Mutations in a minibinder against MraZ

The target was the transcriptional regulator MraZ, from candidate phyla bacteria, and the sequence used may be one domain of the protein. The site lay mainly along its β-strands, where backbone groups and polar side chains were available for hydrogen bonding beside an aromatic patch.

Target sequence: MEKNGLNWSFMETKMRFIGFKFVNIEENGRISIPSTYRSITNAKIFFIVPGSNKTLHIYPEESFLKLEEKISKLESEEDRKIITDYIYSNAVSIKRDSMWRISIPQHLIDYASLKETVKIVGGNDKLDIWDPKNHENYNKSLLTEGSITFKKIGI

Starting binder, 77 residues: MEMKDLTPKQQELVRFIRKRAKEYAKQGKLPENEAVNALLDEVQDELFQGVLSSIDPNEVTRLVKRELKKAYREEQQ

Predicted starting complex, target first:
Amino acid sequence: MEKNGLNWSFMETKMRFIGFKFVNIEENGRISIPSTYRSITNAKIFFIVPGSNKTLHIYPEESFLKLEEKISKLESEEDRKIITDYIYSNAVSIKRDSMWRISIPQHLIDYASLKETVKIVGGNDKLDIWDPKNHENYNKSLLTEGSITFKKIGI
Amino acid sequence: MEMKDLTPKQQELVRFIRKRAKEYAKQGKLPENEAVNALLDEVQDELFQGVLSSIDPNEVTRLVKRELKKAYREEQQ
């Protein structure tokens, strides 16, 4: 244990979004955050960042703050600028309502190719929104191409 | 999606959706749009945990929406 409960790694390991759920996108772009994830965060503000593979990353506010700290600690000034410019020009800040719903802007729905059903996937300290077929393909590629990487940690 | 082309477990899922949609409408505790996600959540529980990966999730949601709309409309009559 590096420090008495104040280590960034300790705080990050407490955030445990795991598994997946399918949810419907309502006509106004609104989705419900699955109830299984609601006890993991108290955040009212979420940040949606378009990611690789046509995904949307949904960060609770506390996870986004830690992401910003990680970016600030990168040794390469060029990398910090590229990532900062990408994130702050493309991220959307969204407030959930009392029923744990968030409204995804249409341009992000288009970016991620979302239809009537989205797959919300746990990503430890964030949630990821996927088109279900895109996630199925990605997951298959992990199972076929990831075996050497999995063995690095014994799985 | 034709019932005859479904596996027995997939057929069970379709029948479950039809039955539960009628029950949501009869109870009337939730508006139709909220019942959609409630029923989708039920379909994802342990009973049907693996079946959704074998069916296009958009077709499952479309079926849930259709059956709830039908059931809520009939209950209003």

On binder helix 2, V36, N37 and L40 gathered around target N24, while D41 paired with target K21 and Q44 lay against target K21 and F22. Binder L52, in a loop, and P57, on helix 3, also met target F22. Further along helix 3, N58, T61 and K65 between them reached target N24, E116 and T117. All structures and binding outcomes here were computed predictions, and none was measured. Each mutant was compared with the parent sequence, the best design up to that point, and all mutations were in the binder.

1. V36T was predicted to leave binding about the same, so it was not kept. Valine on helix 2 had rested against target N24, and threonine did likewise. The two have similar branched shapes, which probably preserved the fit, and the added hydroxyl brought no evident benefit.

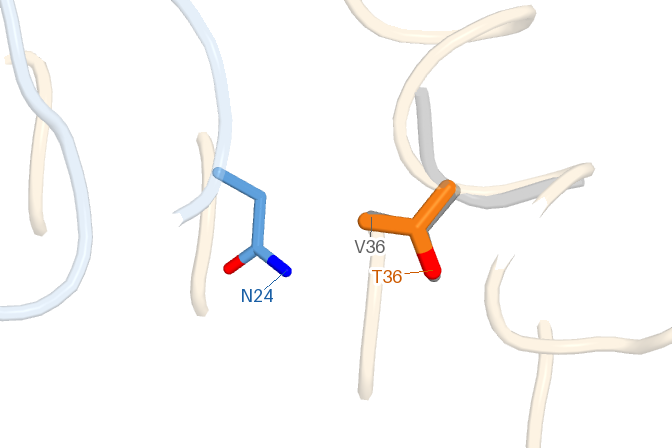
Binder V36T, with the old side chain in gray, the new one in orange and target N24 in blue. In every panel, a dashed line is a polar contact in that particular model; the text goes by what most predictions agree on, which may be fewer bonds.

2. T61H was predicted to weaken binding. Threonine on helix 3 had touched target N24 and hydrogen-bonded to target T117, whereas the histidine mutant could not be placed reliably on the target. The imidazole ring may have been too bulky for the space between those residues. The parent sequence stood.

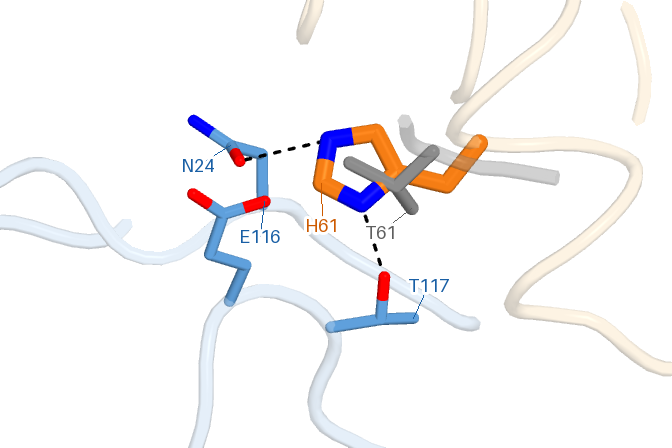
Binder T61H beside target N24, E116 and T117.

3. R62A was level with the parent sequence by the score and was not retained. Arginine on helix 3 had only grazed target E116, and alanine made no lasting contact. Elsewhere, binder N37 gained contact with target N24 and S32, and binder D41 a hydrogen bond to target S35, while binder N58 lost its bond to the target T117 backbone. The arginine appeared dispensable in this setting.

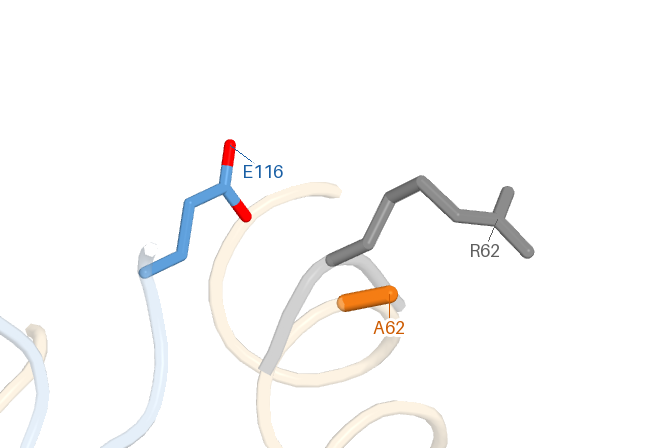
Binder R62A with target E116.

4. The Q44D+R62K mutant was predicted to bind more weakly and was dropped. Binder Q44 had lain across target K21 and F22 and hydrogen-bonded to the F22 backbone, but the mutant had no dependable placement. Aspartate is shorter and lacks glutamine's amide donor, a more drastic change than arginine to lysine, although the two effects were not separated.

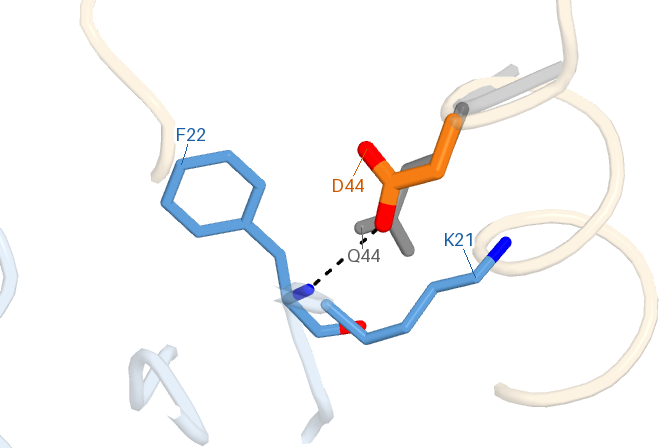
Binder Q44D near target K21 and F22.

5. D41K+T61Y was inferior by the score and was discarded. Binder D41 had formed a salt bridge with target K21, and binder T61 had linked target N24 and T117. The mutant's position on the target was uncertain. Repulsion between lysines or crowding by the tyrosine ring could each have been responsible.

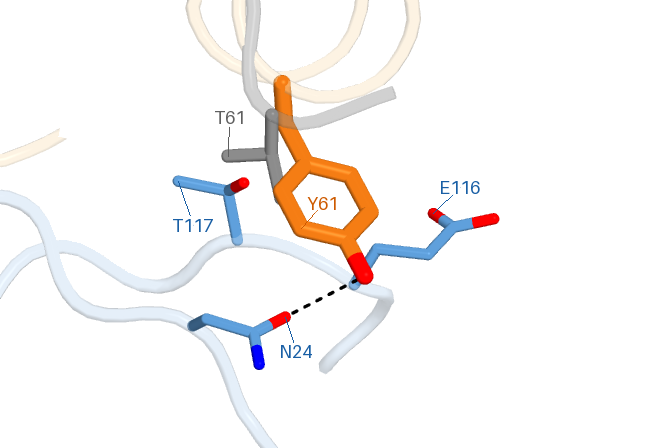
Binder T61Y with target N24, E116 and T117.

6. With Q44G+T61D, predicted binding weakened, and the parent sequence was retained. The mutations replaced side chains that had hydrogen-bonded to the target F22 backbone and to target T117, and no trustworthy arrangement emerged. Glycine can loosen a helix, and aspartate at 61 would bring negative charge near target E116. This pair alone could not distinguish those explanations.

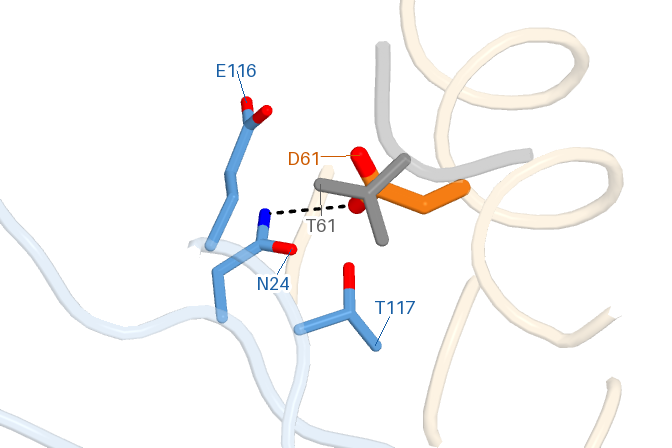
Binder T61D alongside target N24, E116 and T117.

7. Q44G+L52E made little difference to predicted binding and was not carried forward. Glycine kept only a faint contact with target F22, and glutamate lost the contact that leucine had made there. Binder F48 moved against F22, perhaps compensating, and binder D41 and R62 settled against target K21 and E116 respectively. Binder P57 left F22, and binder K65 lost its hydrogen bond to target N24. The tolerance of glycine here made T61D the likelier problem in mutant 6.

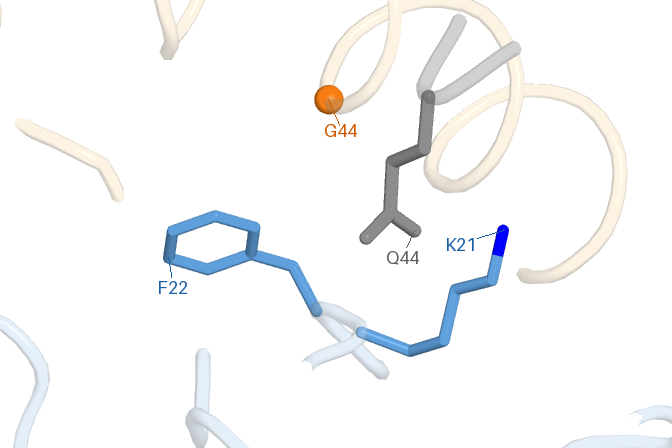
Binder Q44G with target K21 and F22.

8. T61W+K65A was predicted to weaken binding and was set aside. Besides replacing the threonine between target N24 and T117, it removed a helix 3 lysine that had hydrogen-bonded to N24 and formed a salt bridge with target E116. The resulting complex was poorly defined. The large indole, the missing lysine or both may have been at fault.

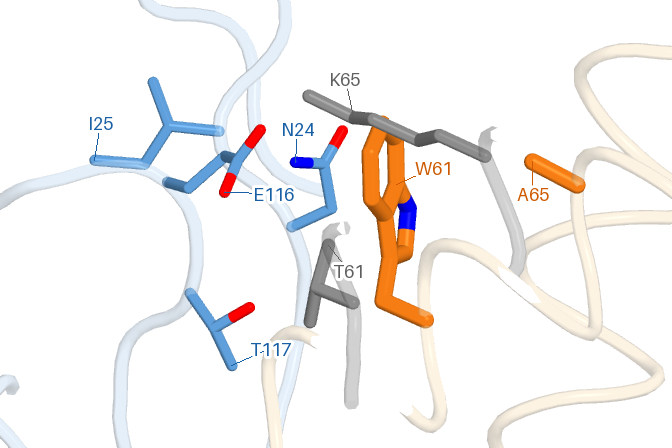
Binder T61W+K65A with target N24, I25, E116 and T117.

9. The N37D mutant was predicted to bind about as tightly as the parent sequence, which stayed in place. Asparagine on helix 2 had hydrogen-bonded to the target N24 backbone. Aspartate gave up that bond and sat near the like charge of target E26. Both changes looked unfavorable, so the contacts did not explain the neutral result.

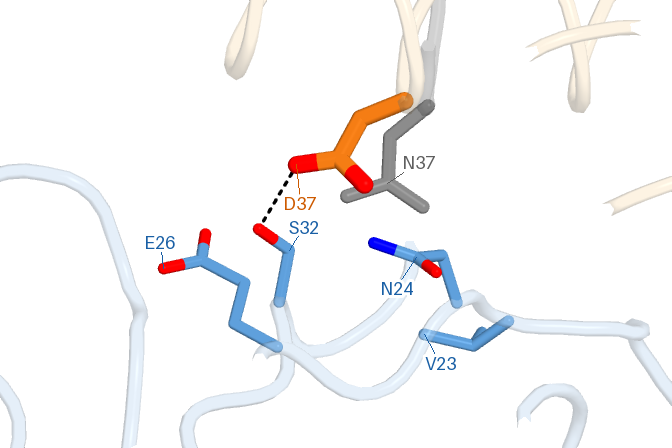
Binder N37D among target V23, N24, E26 and S32.

10. By the score, T61H+R62H was inferior, and it was not kept. Binder T61 had engaged target N24 and T117, with binder R62 brushing target E116, but the double histidine mutant found no convincing seat. T61H had done similar harm alone, so it was probably sufficient to account for this result.

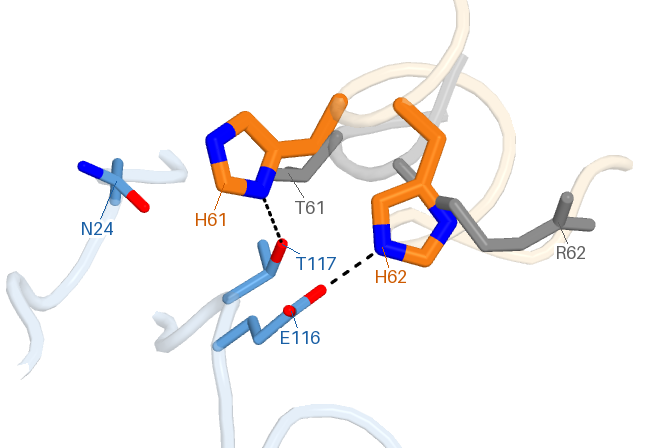
Binder T61H+R62H near target N24, E116 and T117.

11. Weaker binding was predicted for Q44V+K65Y, which was dropped. Valine cannot reproduce glutamine's side-chain hydrogen bond to the target F22 backbone, and tyrosine cannot replace lysine's salt bridge with target E116. The mutant's placement was too uncertain to reveal new contacts, and neither mutation could be singled out.

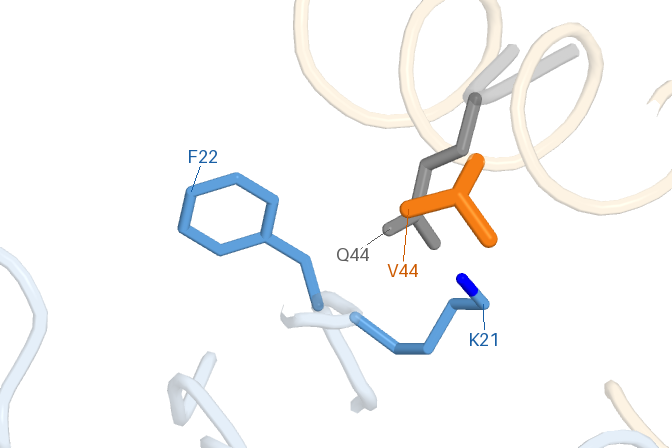
Binder Q44V beside target K21 and F22.

12. Q49L left predicted binding essentially unchanged and was not adopted. Glutamine in the binder loop had made no persistent target contact, whereas leucine leaned on target F20. A hydrophobic side chain suits an aromatic neighbor, but this contact apparently added too little to matter.

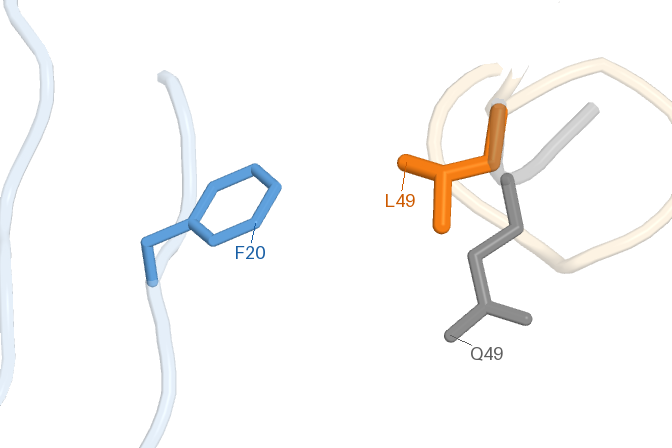
Binder Q49L with target F20.

13. D41E+R62Y was predicted to strengthen binding and became the parent sequence. Position 41 traded its salt bridge with target K21 for contact with target P34 and S35, hydrogen-bonding to both the backbone and side chain of S35. Binder N37 also gained contact with target N24, while Y62 had no stable partner on the target. Glutamate's extra methylene plausibly gave it a better reach to S35, though the pair did not isolate that effect.

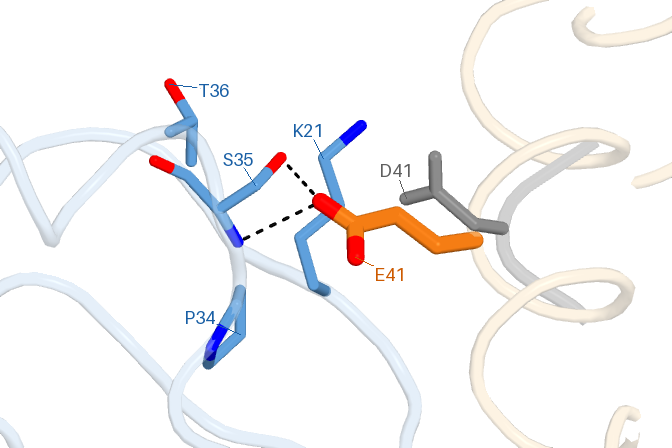
Binder D41E with target K21, P34, S35 and T36.

14. The T61N mutant was predicted to bind more tightly and was carried forward. Asparagine preserved threonine's contact with target N24 and its hydrogen bond to target T117, and added hydrogen bonds to N24 and the target E116 backbone. A compact, neutral amide can donate and accept at once, which probably suited this polar spot better than a ring or a carboxylate. The gain came despite binder E34 losing contact with target M99.

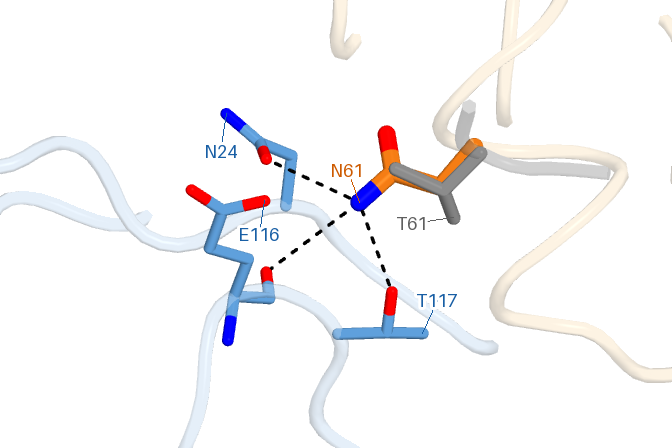
Binder T61N amid target N24, E116 and T117.

15. Y62R was superior by the score, so the original arginine returned to the parent sequence. Where tyrosine had been unengaged, arginine lay along target E116 and formed a salt bridge with it. Binder N58 gained contact with E116, and binder E34 regained target M99, while binder K65 lost its E116 salt bridge and binder N37 let go of target N24. Arginine had seemed dispensable in mutant 3, so its value may have depended on E41 or N61. The reversal also suggested that D41E had driven the gain in mutant 13.

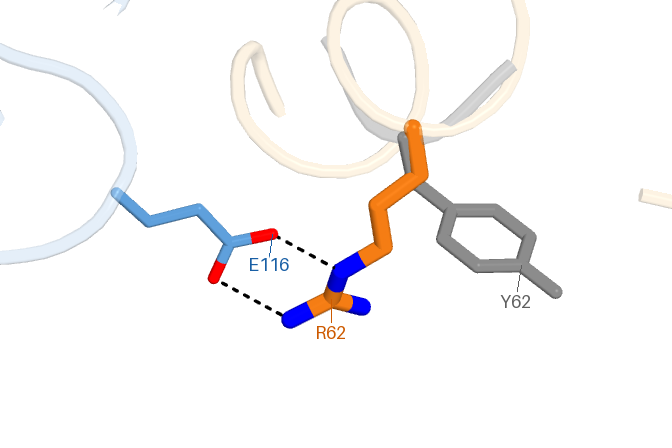
Binder Y62R beside target E116.

16. Q44E was predicted to weaken binding greatly and was rejected. Glutamine had rested on target K21 and F22 and hydrogen-bonded to the F22 backbone, but with glutamate no reliable complex was obtained. Since glycine had been tolerated in mutant 7, albeit in another background, the missing bond was probably not the whole cause. A carboxylate facing a backbone carbonyl may have been costly, even with target K21 nearby.

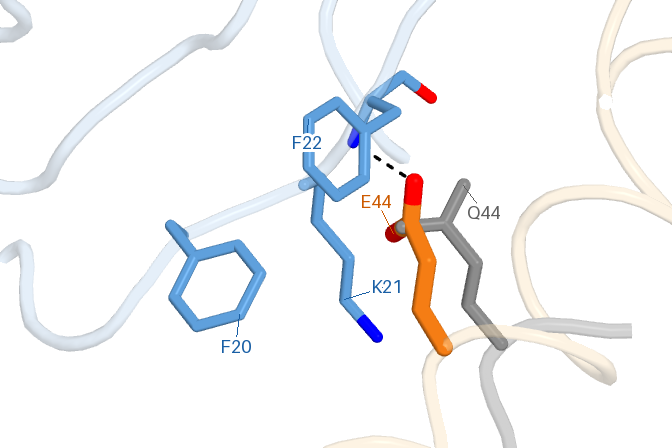
Binder Q44E near target F20, K21 and F22.

17. The L40S mutant was predicted to bind far more weakly, and leucine was retained. This helix 2 side chain had covered target V23 and N24, and with serine the binder had no well-defined position on the target. A small polar residue probably left a gap and exposed neighboring hydrogen bonds to water, and it may also have destabilized the helix.

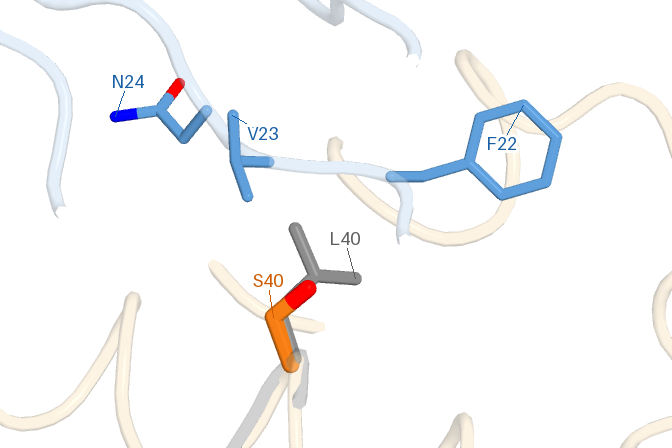
Binder L40S with target F22, V23 and N24.

18. E41D+N61F was far inferior by the score and was discarded. Binder E41 had touched target P34 and hydrogen-bonded to target S35 and the T36 backbone, while binder N61 had bonded to target N24, E116 and T117. The mutant could not be positioned with any certainty. Aspartate shortens the reach at 41, and phenylalanine puts a bulky ring with no polar groups at 61. Either could have hurt, and their shares were unresolved.

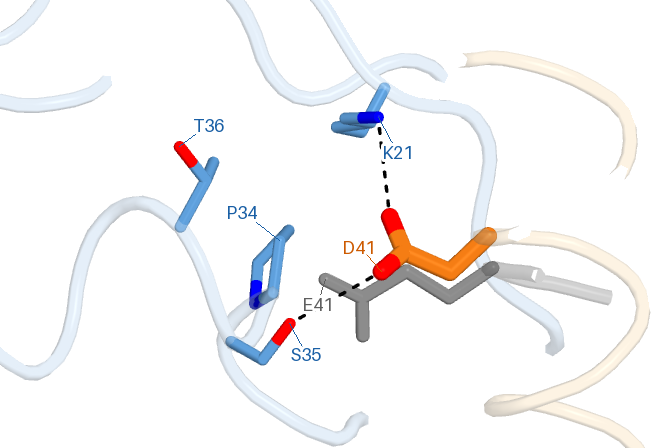
Binder E41D alongside target K21, P34, S35 and T36.

19. P31S+L47F was predicted to strengthen binding, and both mutations were kept. Neither position 31, in a loop, nor position 47, on helix 2, made sustained target contact before or after. Binder N37 recovered its contact with target N24 and its hydrogen bond to that residue's backbone, while binder E34 lost a salt bridge with target R101. A small adjustment of helix 2 was possible, but direct contacts did not explain the gain or show which mutation mattered.

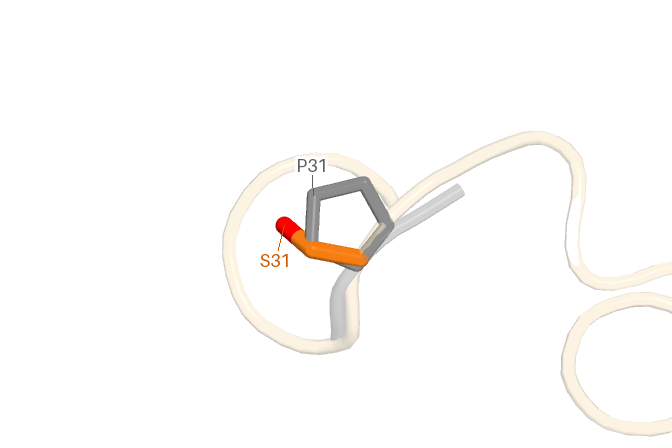
Binder P31S, with no target residue near enough to be drawn.

The best design was mutant 19, which differed from the start by P31S+D41E+L47F+T61N. It was predicted to bind far more tightly than the starting binder, and its interface was modelled with confidence.

Final binder: MEMKDLTPKQQELVRFIRKRAKEYAKQGKLSENEAVNALLEEVQDEFFQGVLSSIDPNEVNRLVKRELKKAYREEQQ

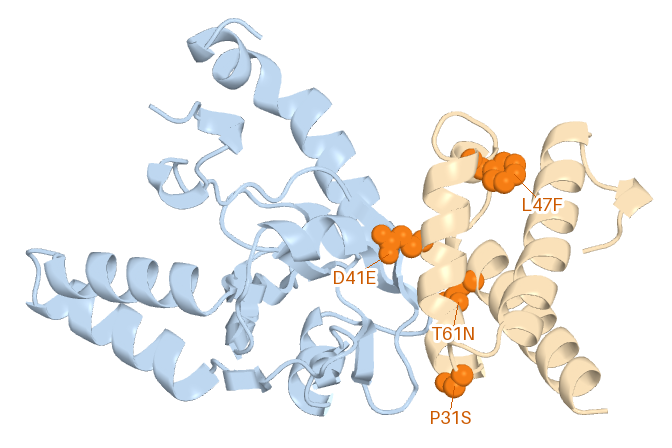
The whole final complex, with the target in pale blue, the binder in pale orange and the side chains that differ from the start as orange spheres.

The predictions favored a binder that surrounded target N24 from helices 2 and 3 and hydrogen-bonded to the target backbone. On binder helix 2, that meant a hydrophobic leucine at 40 over target V23 and N24, a neutral glutamine at 44 against the target F22 backbone, and probably a glutamate at 41 to reach target P34 and S35. On helix 3, it meant a compact asparagine at 61 linking target N24, E116 and T117 and, in that setting, an arginine at 62 pairing with E116. Binder K65 also held target N24, but was never mutated alone. Binder S31 and F47 were favored as a pair, apparently through an indirect effect.

The clearest changes to avoid were glutamate at binder position 44 and a small polar residue such as serine at 40. Every mutant with a ring or an acid at 61 was also predicted to bind more weakly, although only histidine was tested alone. Threonine at 36, aspartate at 37 and leucine at 49 were tolerated but offered no predicted advantage.